# A helical minibinder for a halobacterial SRPBCC protein

The target is an SRPBCC family protein from Halobacteria, possibly a single domain of it.

Target sequence: MADDIAGPVGPVDYPVLRQIRDLLLEEEPLVESTAFDDPVNPTELIVEFSSESDSPGRMEITWWKRGAYRYHYTESGGVDFRFDNHPKDGAPNAHFHPPPNAGPAEPSFLAGVTQPQIVTRAVITRWRRALIEGQGLESLNSDTDQ

Starting binder, 87 residues: NEVELLIEINIEELKYIIKMLKRNKNDKSAAEKLLRQAEAVLRMYEKLHEEIYEKGAPKVEGSSDYKELQKVFEEFKKALREFKKAQ

The predicted pose of the binder on its target:
């Protein structure tokens, strides 16, 4: 599965994960807390969201040096989706795995977007629109209509 | 196109910020000032969003209006953070 040249994605990009952590803590009021999965060898940024319901959500975020990423959202109430980018042949290859069970990959609305802060803000905006503001799960990966 | 997506994100974030500011009952005068600023910035991004349809994303990205609005939005975010600290 991995690329023959030092791995297809490179090592985890910890500086980018720190930038994402800081962005979320500074700008997203619904973020309750953040933590890295491992203080010695961090691989994921874990984001816990505040919730007015009994099913608070959690997002696990990884970035790699060569631009791959994974944003994986879960709620104990059964919502499970993922936005991925796993470059192929040196090109971005962004995919969405729809709820409720992170189903088979679809093309992602994030295709062609490379800046970590923009990807992060886009995913959070789609999460909030779909789950907090009531537009529904089908709006997570839709093209913008209006 | 990354610029079009960024403008759309900024619009949606501003709409949410406006909603949250309308709920704030602490310092009515300070919250009202931020609300008016957020609404003004939102209107300016909405105009730029329409201009993408009319002129294309490269022309909007290169415009002085877009560059200035990016600075204005960053200053607004700083003011919002200071307001939240005072709560």

The target's site combines hydrophobic residues (F109, V113, I118), arginines (R121, R128) and acidic residues (E26, E27, E133). Every structure here is modelled, and every binding outcome is a prediction drawn from those models rather than a measurement.

The binder engages through helices 1 and 4. Each candidate adds mutations to the incumbent, the best design so far, and they carry forward only if the candidate replaces it. Mutations always refer to the binder.

## Helix 1 along the site

Relative to the starting design, the candidate with E2I, I9E, E12D and E13V is predicted to bind much worse. No reliable pose emerges. Originally, binder I9 rests against target R121 and A122, and binder E13 forms a salt bridge with R121. Putting a charge in the isoleucine's place may be costly.

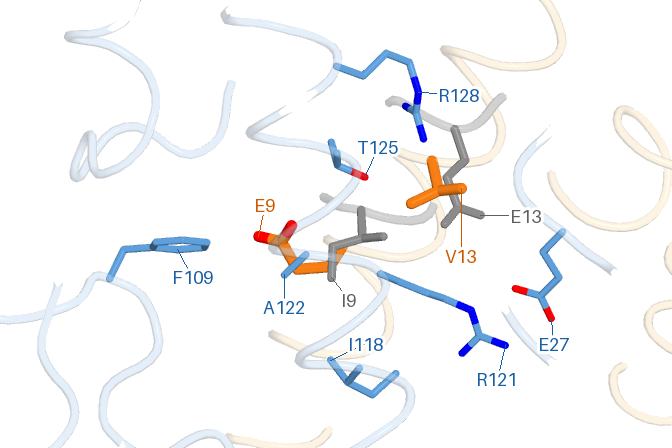
I9E and E13V near target R121 and A122, with old side chains gray, new ones orange and target residues blue. Throughout, dashed lines are the polar contacts of just the one model drawn; a bond that most other predictions lack is treated as absent in the text.

If E2Q, E8Q, N10L and K77S are made, binding is expected to be far poorer. The binder cannot be placed with confidence. Leucine cannot reproduce N10's hydrogen bond to target R121, nor serine the salt bridge from K77, on helix 4, to target E27; either loss could matter.

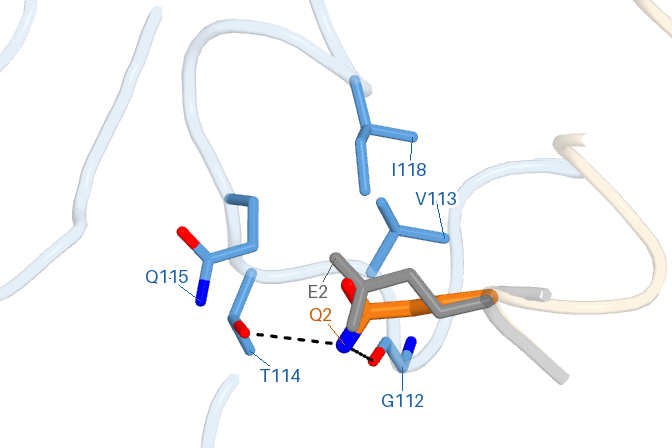
E2Q beside target V113, Q115 and I118.

Versus the incumbent, the candidate with L5I, E8Q, E12I and Y16F is predicted to bind worse. In a shifted pose, I5 adds target I118 to its contacts, I12 adds target R129, and F16 keeps the tyrosine's partners. Losing E8's hydrogen bond to target T144 and K77's salt bridge may outweigh these gains.

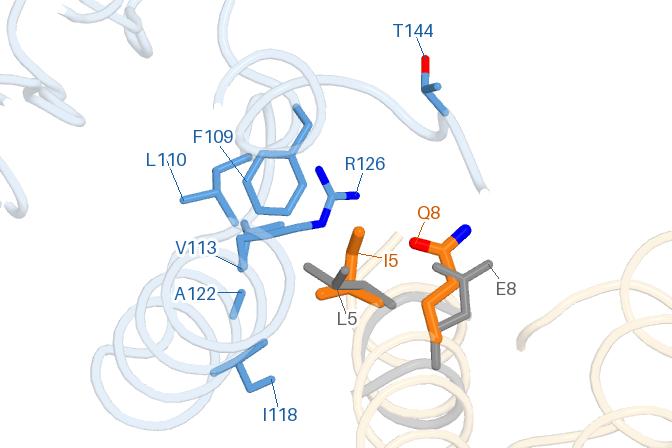
L5I and E8Q with target F109, I118, R126 and T144.

Upon L6V, E8N and E12S, the complex is expected to form much less readily. All three shorten side chains that met the target, at I118, T144 and T125 respectively. Lost reach is a plausible cause, though there is no dependable pose to check.

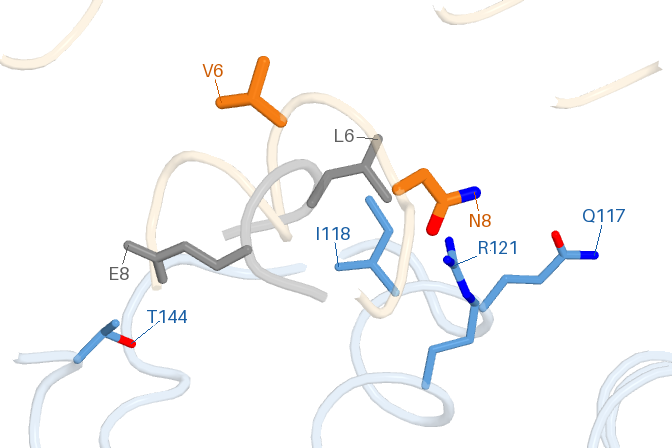
E8N and L6V, laid onto the incumbent's pose, near target T144 and I118.

Relative to the incumbent, E2I, L6W, Y16M and K77Y are predicted to weaken binding greatly. W6 still meets target I118, but M16 keeps only target R128, losing E133, and Y77 abandons the lysine's partner, target E27. The binder shifts, bringing its A40 and M44 against the target while its N10 loses the hydrogen bond to R121.

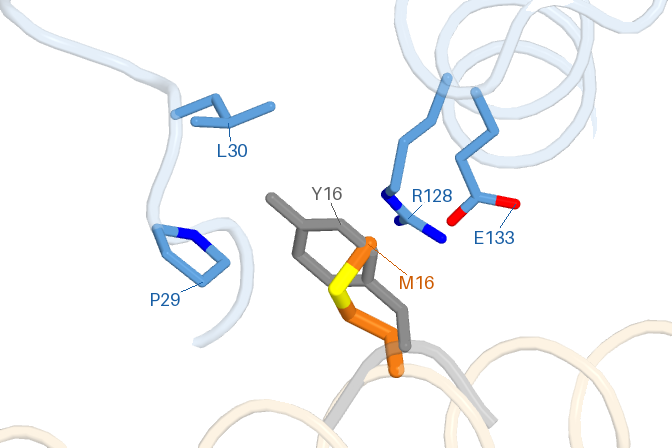
Y16M among target P29, L30, R128 and E133.

## Polar contacts and the target's tail

With E8D, N10D, E12Y and K84L, binding is expected to be poorer. D10 forms a salt bridge with target R121, and Y12 a hydrogen bond with target E133. However, binder E13 switches from R121 to R128, and D8 trades the bond to target T144 for a probably repulsive position near target D145. L84 makes no lasting contact.

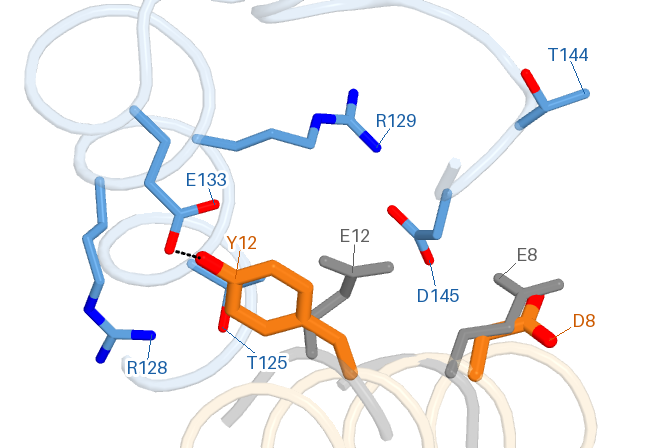
E12Y and E8D with target T125, E133, T144 and D145.

Versus the incumbent, E4R, E8N and E13Q give much weaker predicted binding. Q13 hydrogen-bonds to target E28 and the backbone of E27, but R4 and N8 merely graze the target's tail. Binder L5 leaves target F109, N10 loses its hydrogen bond and K77 its salt bridge, suggesting a local gain with wider costs.

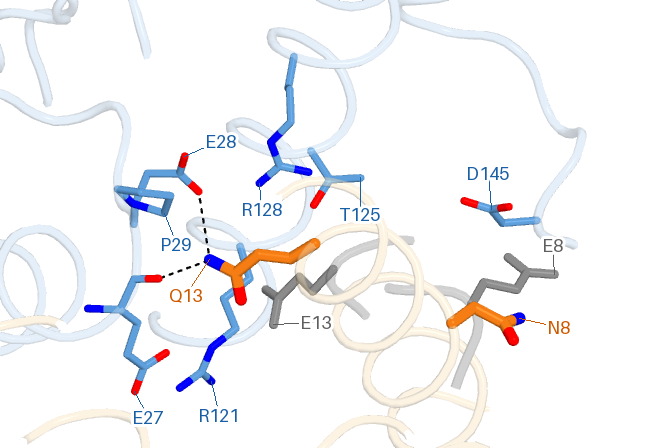
E13Q and E8N with target E27, E28, R128 and D145.

## Side-chain size across the binding face

Upon L5V, E8Y and Y16F, the complex is predicted to form far less readily. The pose is too uncertain to explain why. Valine may fall short of target F109 and V113, which L5 reaches, while tyrosine replaces the carboxylate beside target T144 with a bulky ring.

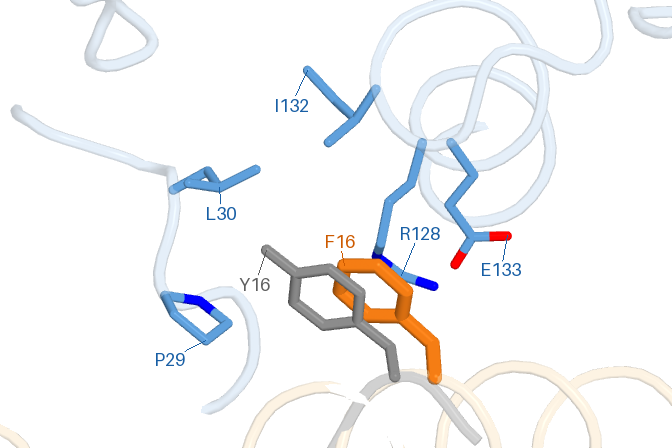
Y16F near target P29, L30, R128 and E133.

Relative to the incumbent, the candidate with L5E, E13Y, F73W and R81N is predicted to bind worse. It adopts a different pose: E5 pairs with target R18, Y13 hydrogen-bonds to target E48, and W73 to the backbone of target D37. N81 loses the arginine's contact with target E26. A charge at position 5 may disfavor the original hydrophobic patch.

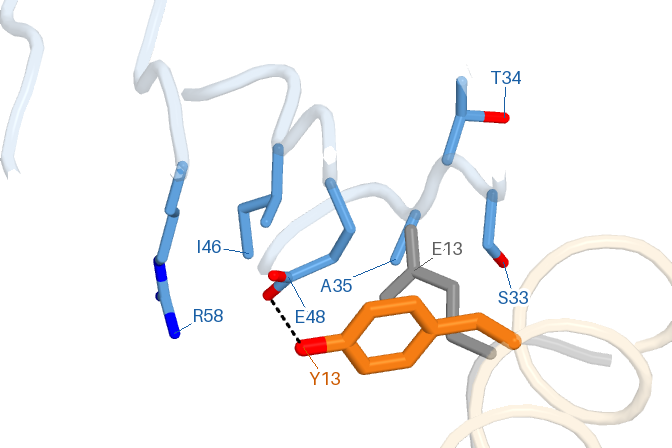
E13Y near target T34, A35, I46 and E48, with the old binder laid onto the new pose.

If E8N, I9W and Y16E are made, binding is expected to be much poorer. Modelling finds no convincing arrangement. Tryptophan may crowd the space I9 fills beside target R121 and A122, and E16 would put an acid where a ring lay against target E133.

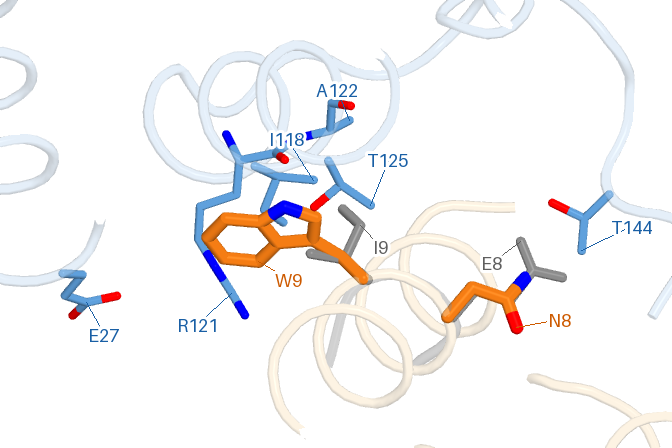
I9W and E8N, laid onto the incumbent's pose, near target R121, A122 and T144.

## The flanking loops and the central arginine

Versus the incumbent, the candidate with E2H, E4K and Y16F is predicted to bind better. H2 hydrogen-bonds to the target backbone at G112 instead of Q115. Where E4 had no steady partner, K4 lies along target T144, D145 and Q146, plausibly suiting that acidic tail. F16, lacking the hydroxyl, keeps target R128 and meets nonpolar P29 and L30. Y16F also appeared in two losing candidates, so credit belongs to the combination, which becomes the incumbent.

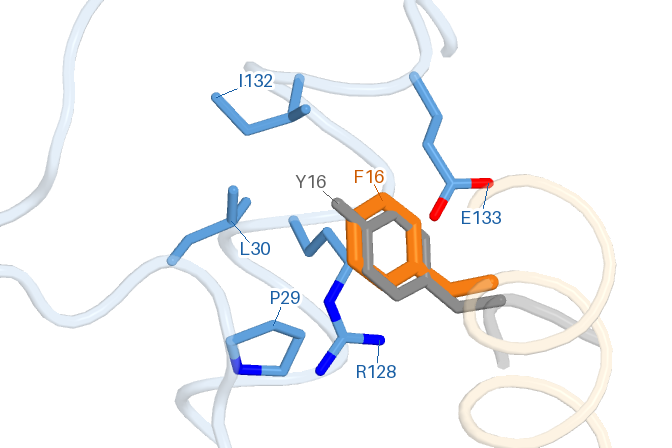
Y16F with target P29, L30, R128 and I132.

Upon I9K, H49T, Y53G and K77N, the complex is expected to form far less readily than with this new incumbent. No trustworthy pose results. K9 would bring positive charge beside target R121, and N77 cannot form a salt bridge with target E27. In helix 2, H49 had no steady contact, but glycine removes the Y53 ring that met target Q146 and may loosen the helix.

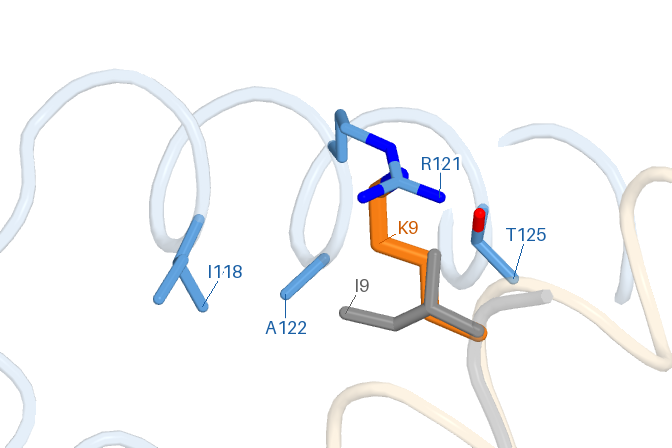
I9K, laid onto the incumbent's pose, among target I118, R121, A122 and T125.

Relative to the incumbent, K4R, E8N and K77F are predicted to make binding much worse. R4 only brushes the tail that K4 lay along, although N8 finds the backbone of target D145. F77 touches target E27 but offers no complementary charge, and binder L5 and Y53 lose target F109 and Q146, respectively.

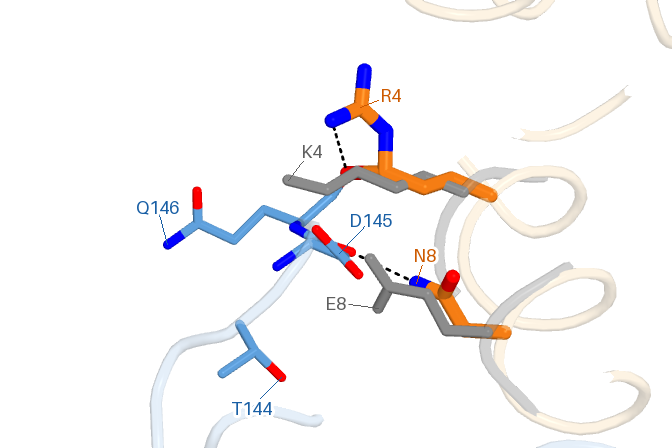
K4R and E8N beside target T144, D145 and Q146.

With E8D, N10K and E12F, binding is expected to be far poorer. D8 loses target T144, and F12 moves from target T125 to R129. K10 pairs with target E27 but sets a positive charge near R121, formerly its position's hydrogen-bond partner. In the shifted pose, binder L5 and F16 also leave target F109 and P29.

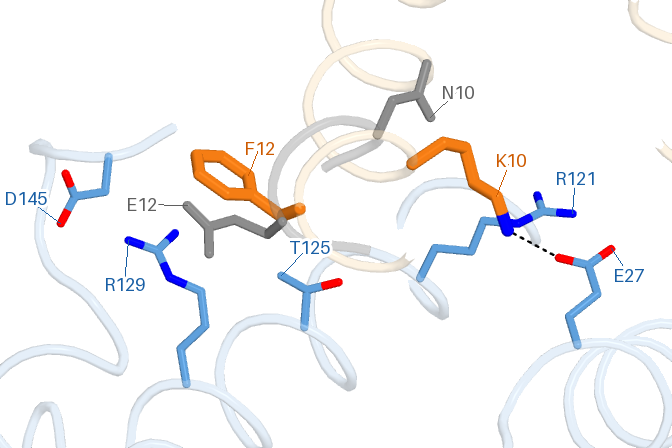
E12F and N10K with target E27, R121, T125 and R129.

## Where helices 1 and 4 meet the acidic edge

Versus the incumbent, I9W, E13Q and K77R give much weaker predicted binding. R77 preserves the salt bridge to target E27, and W9 contacts target E27 and R121, while Q13 hardly engages. Binder L5, E8 and N10 lose their interactions with target F109, T144 and R121, perhaps because the large indole disturbs the seating of helix 1.

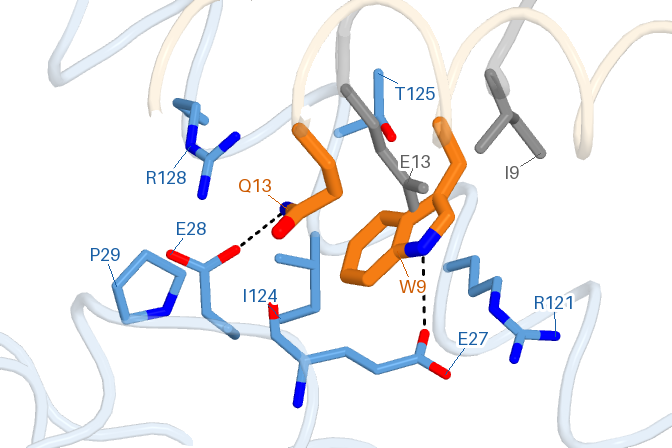
I9W and E13Q near target E27, R121 and R128.

Upon H2V, E13Q, R81S and K84R, the complex is predicted to form more readily. Q13 exchanges the salt bridge with target R121 for a hydrogen bond, probably relieving repulsion from target E27. S81 hydrogen-bonds to target E26, which R81 only leaned against. R84, at a previously unengaged position, bonds to that residue's backbone and rests on target P29. These gains apparently offset V2's loss of the bond to target G112, though no mutation is tested alone. This candidate becomes the incumbent.

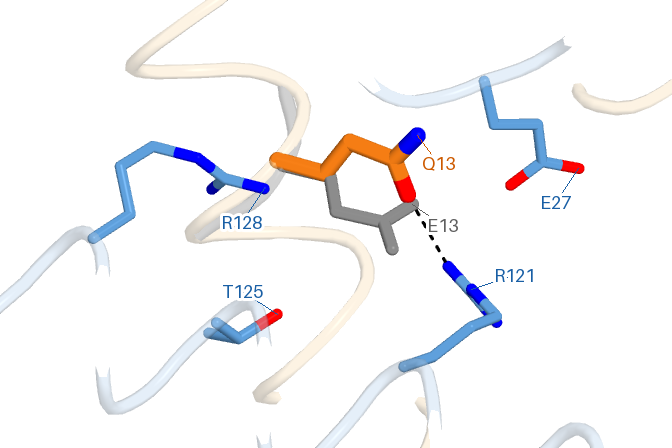
E13Q with target E27, R121, T125 and R128.

## The whole interface

The best design overall carries E2V, E4K, E13Q, Y16F, R81S and K84R, and is predicted to bind better than the start.

Final sequence: NVVKLLIEINIEQLKFIIKMLKRNKNDKSAAEKLLRQAEAVLRMYEKLHEEIYEKGAPKVEGSSDYKELQKVFEEFKKALSEFRKAQ

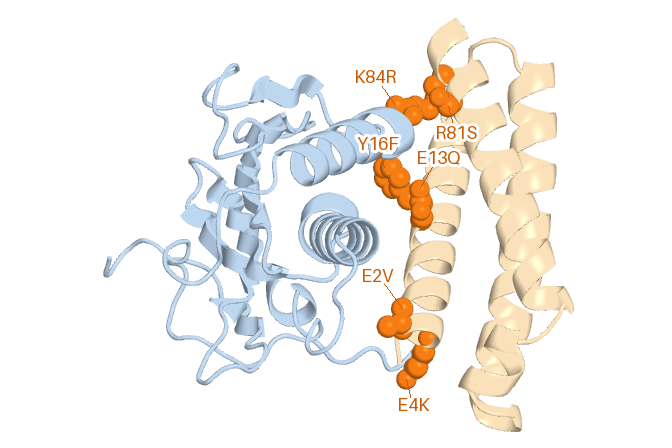
The final complex, with the target pale blue, the binder pale orange and side chains that differ from the start as orange spheres.

On helix 1, the predictions favor medium-sized aliphatic residues: L5 against target F109, L6 against I118, and I9 against R121 and A122. Beside them, they favor keeping binder E8 and E12, which reach target T144 and T125. Neutral amides at binder positions 10 and 13 share target R121, while a nonpolar ring at 16 meets target P29, L30 and R128. Farther along, binder K19 and R23 pair with target E133 and E52.

On helix 4, they favor positive charges and hydrogen-bond donors facing the acidic edge: K77 for target E27, and S81 and R84 for target E26.

They disfavor charge or great bulk at binder position 9, shorter side chains at 8, replacing K77, and changes that separate L5 from target F109 or N10 from target R121. Because every candidate carries several mutations, these preferences remain inferences from combinations.